# Side-chain edits in a minibinder against a family I36 peptidase inhibitor

The target was a Micrococcaceae protein of peptidase inhibitor family I36.

Target sequence: MRVFKAGLMTVAAAFAGIAGVATPAQAATGWDRCEVGYFCAFTGPNGTGVIAQYKVGDPDLSDGIGPTGMDDNIESIWNRTGSMWAVHRQIGGQQGWAMGAGAKLGYLGDFANRISVITRY

Starting binder sequence: QEENKLVNKKEAIKFVRKIAKELMPNSPFSVKGELQDGAILVILTIDLGDYLLPFAYPIKKKKDFKTFYKQFALPVKSIKKNQ

Here is the predicted structure of the unmutated complex.
């Protein structure tokens, strides 16, 4: 089951002047969290949600190194490397989406929440 | 420098169609382009019969044509190995 970030308001009760607003962490947006030189995956659309940064591919996202929870949870990507990458819905499968250097995809269509492999060419 | 000249949407799509025909002459394809961050985000989708292969690449300057070609050639090579 995917964790839905928008369903929880965790901060509002602590501050009298801002009770009831979305927490800054849930509005923590920004493609800019993706550092130059990385392939970035995001658990929300348009660079929102939790970020993971990759320098090398991950042949099985369920075995998690660094930020966890990316297997079947990716909804957007930004390739800030100079290399071509691909994402795949199946381990060992050929059906993928090729993501060239600089590709920034806020929506992943049929690949959203179904990616289990990231490769770097 | 010519390589630093900006590319508009029509030029980007025309170039991508040319390269798709050159590298995958027997495969139908489609090309879309949209303005994003001062570049043309191109999505080239090759119809391989049993699945579609989308390839996303931002083209901003004429020099990006060379890099597009080199990068698109990689999945093309992979497809041909597996056939």
């Amino acid at each position: 089951m995917r964790v839905f970030k928008a369903g929880l308001m965790t901060v509002a009760a602590a501050f009298a002047g801002i009770a009831g607003v979305a927490t800054p962490a849930q509005a923590a947006t920004g493609w800019d969290r993706c550092e130059v030189g990385y392939f970035c995956a995001f658990t929300g659309p348009n660079g929102t949600g939790v970020i993971a940064q990759y320098k090398v591919g991950d042949p099985d996202l369920s075995d998690g190194i660094g930020p966890t929870g990316m297997d079947d949870n990716i909804e957007s990507i930004w390739n800030r490397t100079g290399s071509m990458w691909a994402v795949h819905r199946q381990i060992g499968g050929q059906q993928g989406w090729a993501m060239g250097a600089g590709a920034k995809l806020g929506y992943l269509g049929d690949f959203a929440n179904r990616i289990s492999v990231i490769t770097r060419y | 420098q010519e390589e630093n000249k900006l590319v508009n949407k029509k030029e980007a799509i025309k170039f991508v169609r040319k390269i798709a025909k050159e590298l995958m002459p027997n495969s139908p394809f489609s090309v879309k382009g949209e303005l994003q961050d001062g570049a043309i985000l191109v999505i080239l989708t090759i119809d391989l019969g049993d699945y579609l292969l989308p390839f996303a690449y931002p083209i901003k300057k004429k020099k990006d044509f060379k890099t597009f070609y080199k990068q698109f050639a990689l999945p093309v090579k992979s497809i041909k190995k597996n056939q």

All structures and binding outcomes described here were computed predictions, not measurements.

## L41→I/F55→W

The L41→I/F55→W mutant ranked far worse than the starting binder, which remained the template, the best design so far and the basis for further edits. No reliable placement on the target emerged. In the template, L41 on strand 2 had touched target L105, while F55 on strand 3 lay against target M84, A98 and G100. The larger indole or the β-branched isoleucine may have disturbed this fit, but their effects could not be separated.

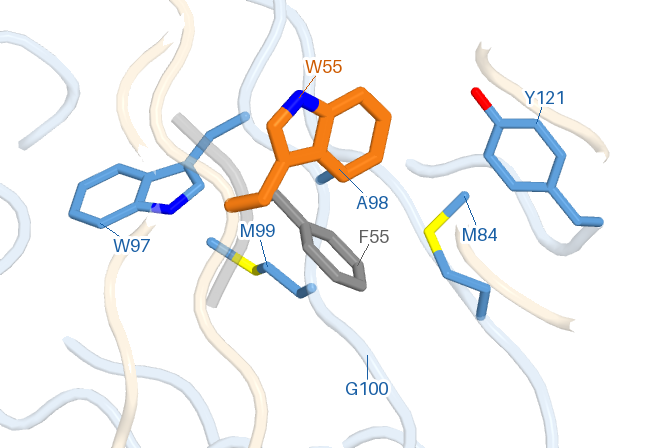
F55→W laid onto the template's pose near target M84, A98 and G100, with the old side chain gray, the new one orange and target residues blue. Each close-up shows one of several predicted models, with close polar atoms joined by dashes; the text goes by what most predictions agree on, which may be fewer bonds.

## L41→Q/S78→E

With L41→Q/S78→E, the design ranked better and became the template. Binder position 41 exchanged its nonpolar contact with target L105 for a hydrogen bond to the backbone of target K104. On helix 2, where serine had made no lasting contact, E78 reached target Y121, resting against it and forming a hydrogen bond. Elsewhere, binder I43 met target W97, although Q36 lost its hold on target K104 and F55 left target G100. Either new polar contact could have contributed to the gain.

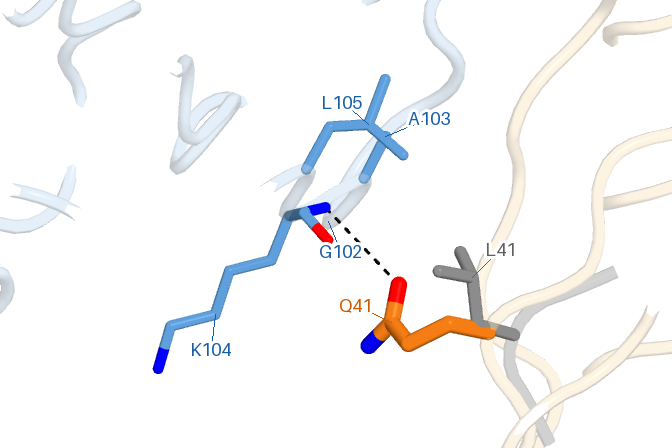
L41→Q beside target G102, A103, K104 and L105.

## Q36→I/E78→R

Combining Q36→I/E78→R gave a mutant that ranked far worse. Q36 on strand 1 had only grazed target K104, and isoleucine found no steady partner. R78 still leaned on target Y121 but lacked the glutamate's hydrogen bond, and binder Q71 lost contact with target M84. Replacing a carboxylate with a longer, positive side chain may have unsettled helix 2, though the edit at 36 could also have been costly.

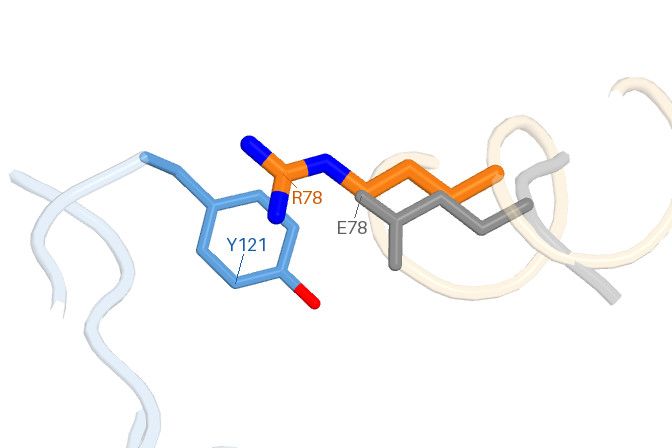
E78→R next to target Y121.

## Q41→A/A56→W

Q41→A/A56→W ranked far worse than the template and yielded no trustworthy model of the complex. Binder A56 had sat on strand 3, its backbone hydrogen-bonded to those of target A98 and G100 and its methyl group beside target L105. Such strand pairing requires a close approach of the main chains, which tryptophan plausibly hindered. The accompanying edit also removed the amide that had bonded to the backbone of target K104.

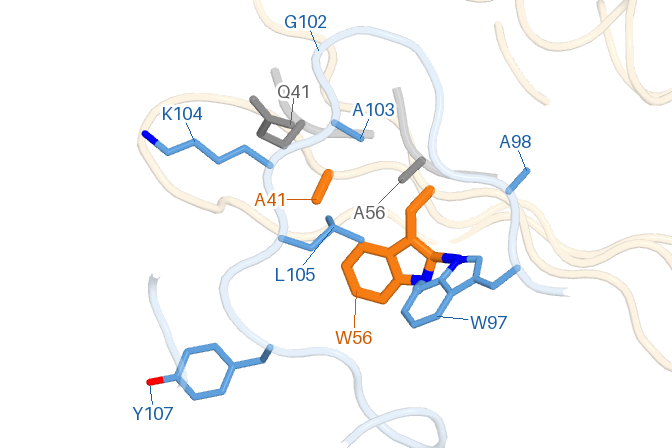
Q41→A/A56→W with target W97, A98, K104 and L105 among the surrounding residues.

## Q41→M/F55→R

The mutant carrying Q41→M/F55→R ranked far worse, and its position on the target was uncertain. Methionine could not reproduce the side-chain hydrogen bond from Q41 to target K104. Arginine, meanwhile, put a charge where F55 had covered target M84 and A98. Burying a charge without a partner is expensive and was a likely liability here, although neither edit was tested alone.

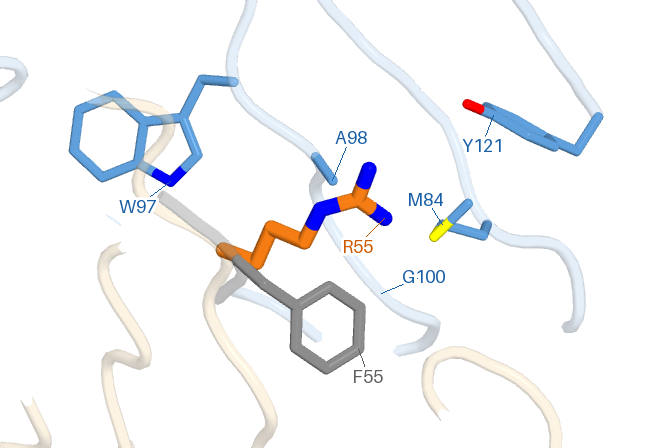
F55→R superimposed on the template's pose, near target M84, W97, A98, G100 and Y121.

## A56→G/E78→Q

After the edits A56→G/E78→Q, the binder ranked far worse and could not be placed with confidence. Glycine retained the backbone groups needed for pairing with target A98 and G100, but lacked the methyl that had met target L105, and its flexibility may have loosened strand 3. Glutamine removed the charge facing target Y121 while keeping the capacity to hydrogen-bond. How much each edit cost was unresolved.

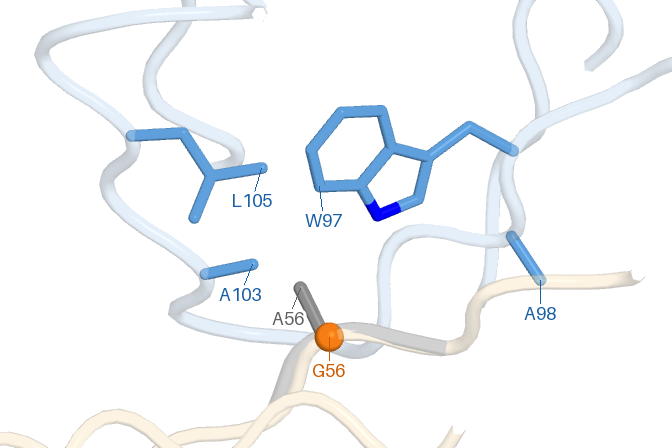
A56→G among target W97, A98, A103 and L105.

## Y57→M

The single edit Y57→M ranked better and joined Q41 and E78 in the template. Like tyrosine, methionine at this strand 3 position lay against target G100. Its neighbors adjusted: binder F55 regained target G100, while P58 drew away from target A101 and A103. Glycine offers little but backbone to rest on, and a flexible methionine may have followed that surface more easily than a rigid ring. The contacts alone did not establish the cause.

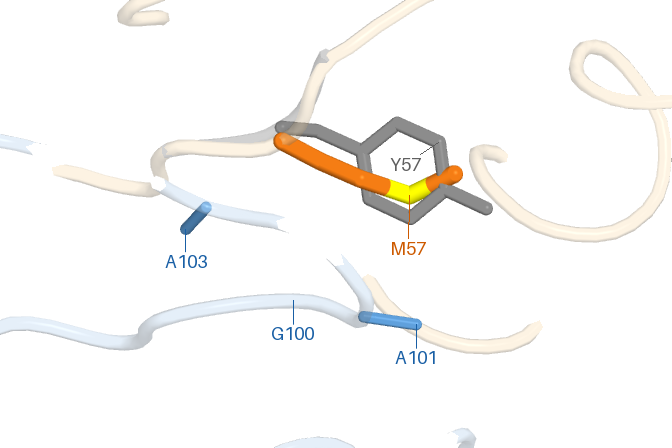
Y57→M alongside target G100, A101 and A103.

## Y51→S/L74→Y

Y51→S/L74→Y ranked worse than the new template. The binder's loop residue Y51 had rested on target Q94 and Q95, whereas the short serine scarcely reached Q95. On helix 2, L74 had spanned target M84 and Y121, but tyrosine kept only M84, and binder E78 lost its hydrogen bond and other contact with Y121. The decline probably reflected thinner coverage at the loop, the helix or both.

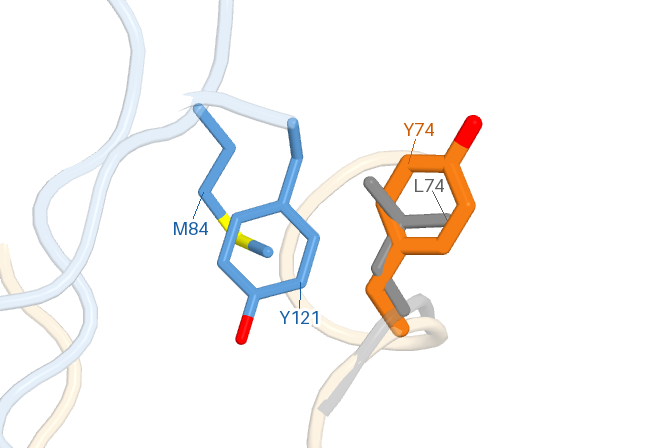
L74→Y with target M84 and Y121.

## Q41→E/E78→F

The pair Q41→E/E78→F ranked worse. In this template Q41 only skimmed target G102, A103 and K104, and glutamate made no salt bridge with that lysine despite their opposite charges. F78 had no persistent contact where E78 had engaged target Y121, and binder L74 lost Y121 too. Release of this tyrosine seemed the likelier explanation; a nearby aromatic ring had not been enough to produce stacking.

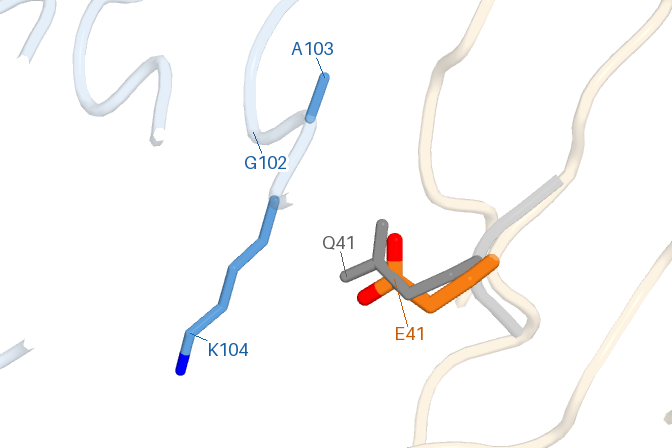
Q41→E near target G102, A103 and K104.

## A56→L

On its own, A56→L ranked far worse. Leucine preserved the backbone hydrogen bonds to target A98 and G100 and touched more of the target, adding W97, M99 and A103 to L105. Binder I43, however, lost its contact with target L105. The extra contacts may therefore have signaled crowding. Together with the tryptophan and glycine mutants, this isolated edit suggested that a methyl group was about the size the site accommodated.

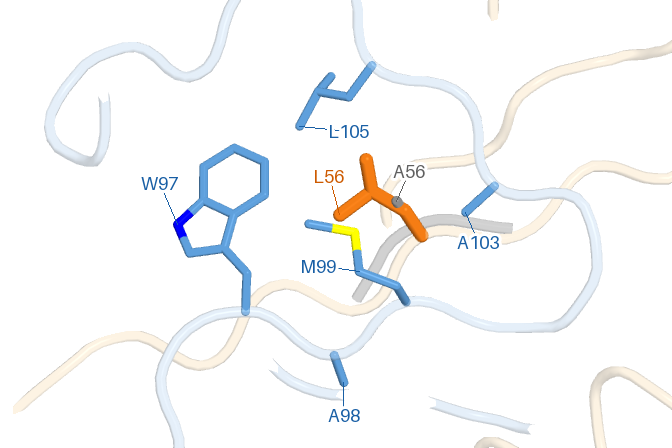
A56→L amid target W97, A98, M99, A103 and L105.

## Q41→L/P75→L

The Q41→L/P75→L mutant ranked better, and both edits were carried forward alongside M57 and E78. Back at its starting identity, L41 again met target L105, and binder Q36 recovered its contact with target K104, including the hydrogen bond to its backbone. On helix 2, proline had touched only target M84, whereas L75 reached A98 as well. Binder L53 also gained target G96.

Leucine plausibly filled the nonpolar patch more fully and suited the helix better than proline, though the gain belonged to the pair. It came even as binder I43 left target W97 and L105 and E78 lost its hydrogen bond to target Y121.

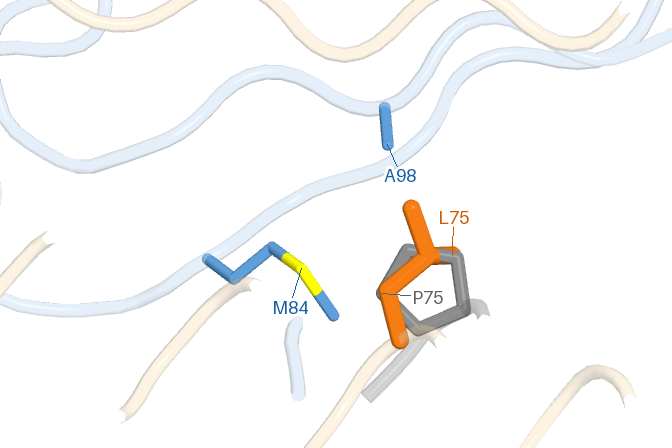
P75→L facing target M84 and A98.

## F55→M/L75→F

Introducing F55→M/L75→F produced a binder that ranked worse. M55 retained target A98 but gave up M84 and G100, while F75 touched target M84 and A98 just as leucine had. Binder M57 also lost target G100. New contacts from binder F68 to target G100 and A101, and from P58 to A101, did not make up the difference. A ring on the helix apparently could not stand in for the ring on the strand.

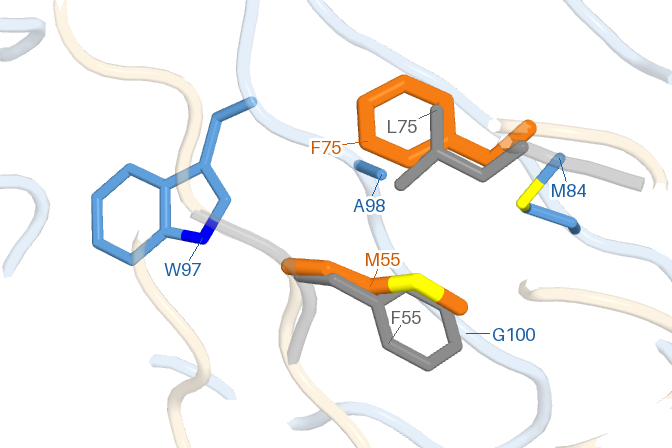
F55→M/L75→F beside target M84, W97, A98 and G100.

## Q36→W/M57→Y

Q36→W/M57→Y ranked far worse. W36 kept the glutamine's interactions with target K104 and added target W31, while Y57 stayed on target G100. The binder shifted as a whole, however, and its Y51 and L53 parted from target Q94 and G96, respectively. Tyrosine at 57 had already ranked below methionine, so that reversal probably contributed; the bulky tryptophan may also have drawn the binder out of position.

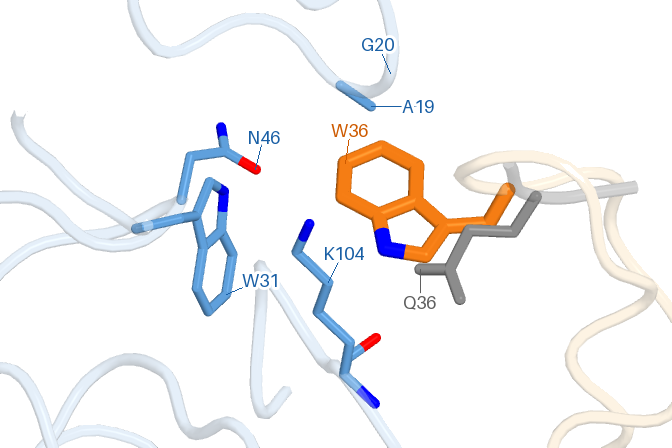
Q36→W with target A19, G20, W31, N46 and K104.

## L52→K/P58→A

With L52→K/P58→A, the ranking was essentially unchanged, and the template was kept. Both sites lay on strand 3. L52 had merely brushed target G96, and lysine made no steady contact. A58 kept target G102, lost A103 and formed a main-chain hydrogen bond with target A101, perhaps using the amide hydrogen that proline lacks. Binder M57 also reached A101, and Y51 moved from target Q94 to Q95 and the backbone of G96. These exchanges appeared to balance out.

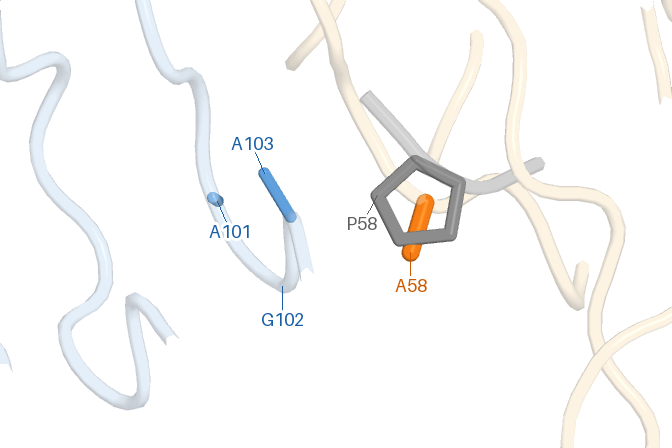
P58→A next to target A101, G102 and A103.

## F55→W/L75→Y

The double mutant F55→W/L75→Y ranked worse. Each larger ring kept its predecessor's partners: target M84, A98 and G100 for W55, and M84 and A98 for Y75. Farther away, binder Y51 and L53 left target Q94 and G96 for Q95, and M57 gained target A101. The added bulk and polar groups reached nothing new and may have fitted the nonpolar patch less well.

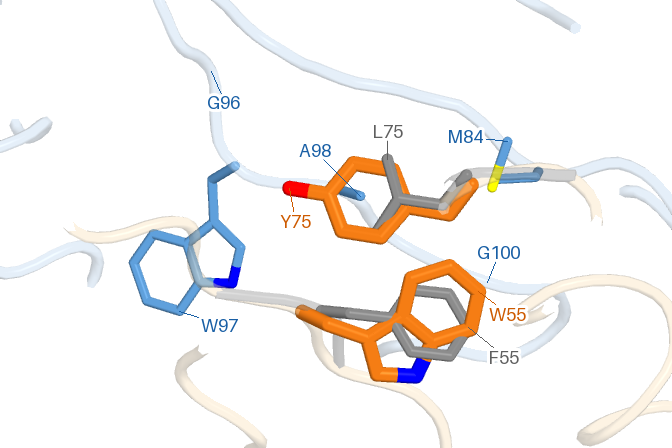
F55→W/L75→Y near target M84, G96, W97, A98 and G100.

## P54→V

Alone, P54→V ranked worse. Valine preserved both the contact with target W97 and the backbone hydrogen bond to target A98, so the local contacts did not explain the result. Nearby, binder L53 lost target G96 and Y51 gained target Q95. Proline's ring may have sat better against the indole, or held this end of strand 3 in a more suitable shape.

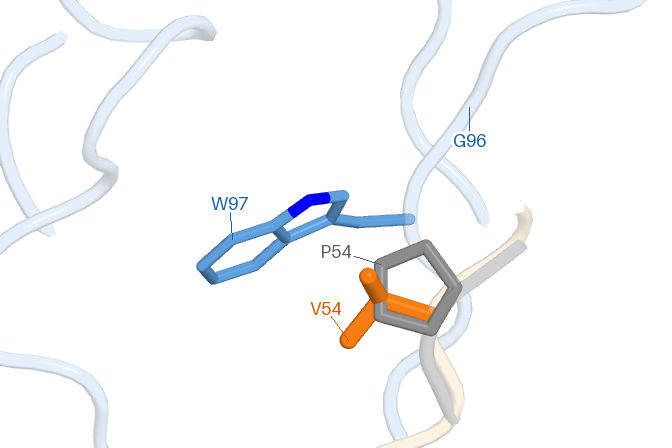
P54→V beside target G96 and W97.

## F15→E/I40→V

F15→E/I40→V ranked about level with the template and was not adopted. Neither position 15 on helix 1 nor position 40 on strand 2 had a stable target contact before or after the edits. Their location outside the interface probably explained why even replacing an aromatic group with a charge made little difference.

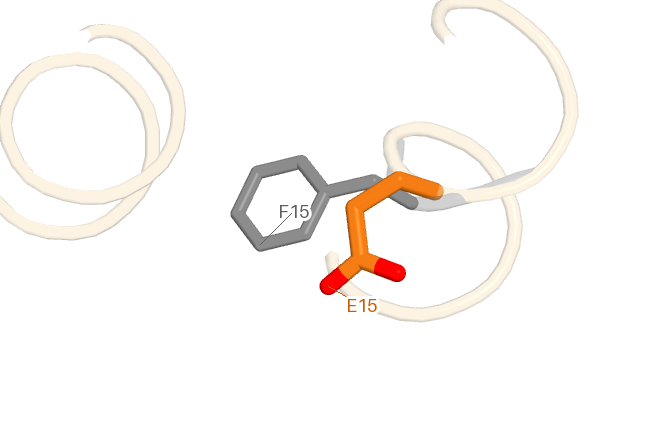
F15→E, with no target residue near enough to be drawn.

## L52→S/E78→M

The L52→S/E78→M mutant ranked much the same, leaving the template in place. Serine, like leucine, made only glancing contact with target G96, and M78 lay against target Y121 as glutamate had. In this template, which already lacked the hydrogen bond to Y121, a side chain's reach and shape may have mattered more than a negative charge.

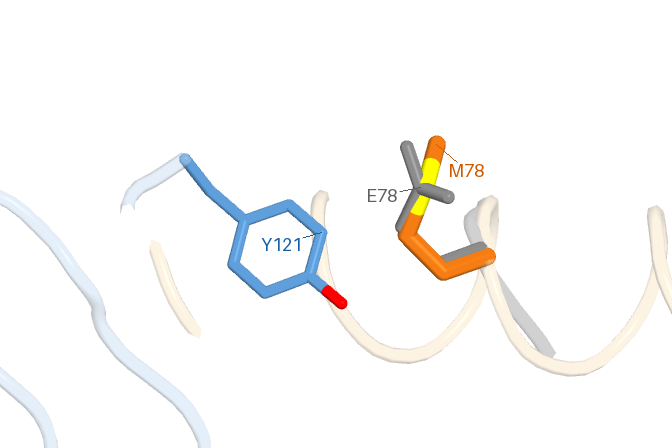
E78→M against target Y121.

## Y57→M/P75→L/S78→E

The best design overall was the template established by Q41→L/P75→L. With position 41 back to leucine, it differed from the start only by Y57→M/P75→L/S78→E. It ranked far better than the starting binder, and its interface was predicted with confidence.

Final binder sequence: QEENKLVNKKEAIKFVRKIAKELMPNSPFSVKGELQDGAILVILTIDLGDYLLPFAMPIKKKKDFKTFYKQFALLVKEIKKNQ

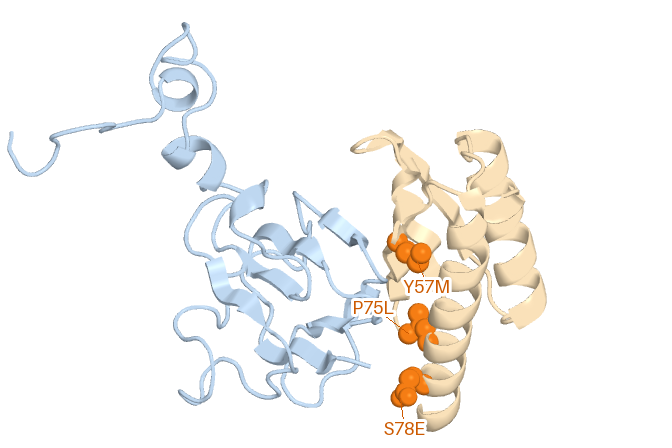
The whole final complex, with the target pale blue, the binder pale orange and the side chains of Y57→M/P75→L/S78→E as orange spheres.

## What the predictions favored

The predictions favored a binder whose strand 3 paired with the target backbone at A98 and G100 through positions 54 and 56. Single edits supported proline at 54 against target W97, alanine at 56 beside target L105, and methionine over tyrosine at 57 on target G100.

Beside that strand, the nonpolar patch at target M84 and A98 was best covered by phenylalanine at 55 and leucines at 74 and 75, although this evidence came from paired edits. Position 78 suited a long, unbranched side chain, glutamate or methionine, that reached target Y121. Binder L41 met target L105, and Y51, L53 and P58 extended the contact along the target chain. Polar anchors came from binder Q36 and D37 at target K104, and from Q71 at the backbones of target G82 and A101; D37 and Q71 were never varied. Binder positions 15, 40, 52 and 58 tolerated the edits tried.

The clearest thing to avoid was replacing alanine at 56, especially with something larger. Mutants that replaced P54 or F55, put aromatic rings at 74, 75 or 78, or made position 36 hydrophobic also ranked worse. Predicted binding was best served by close backbone pairing flanked by nonpolar side chains of fitting size, and extra contacts alone did not ensure a better rank.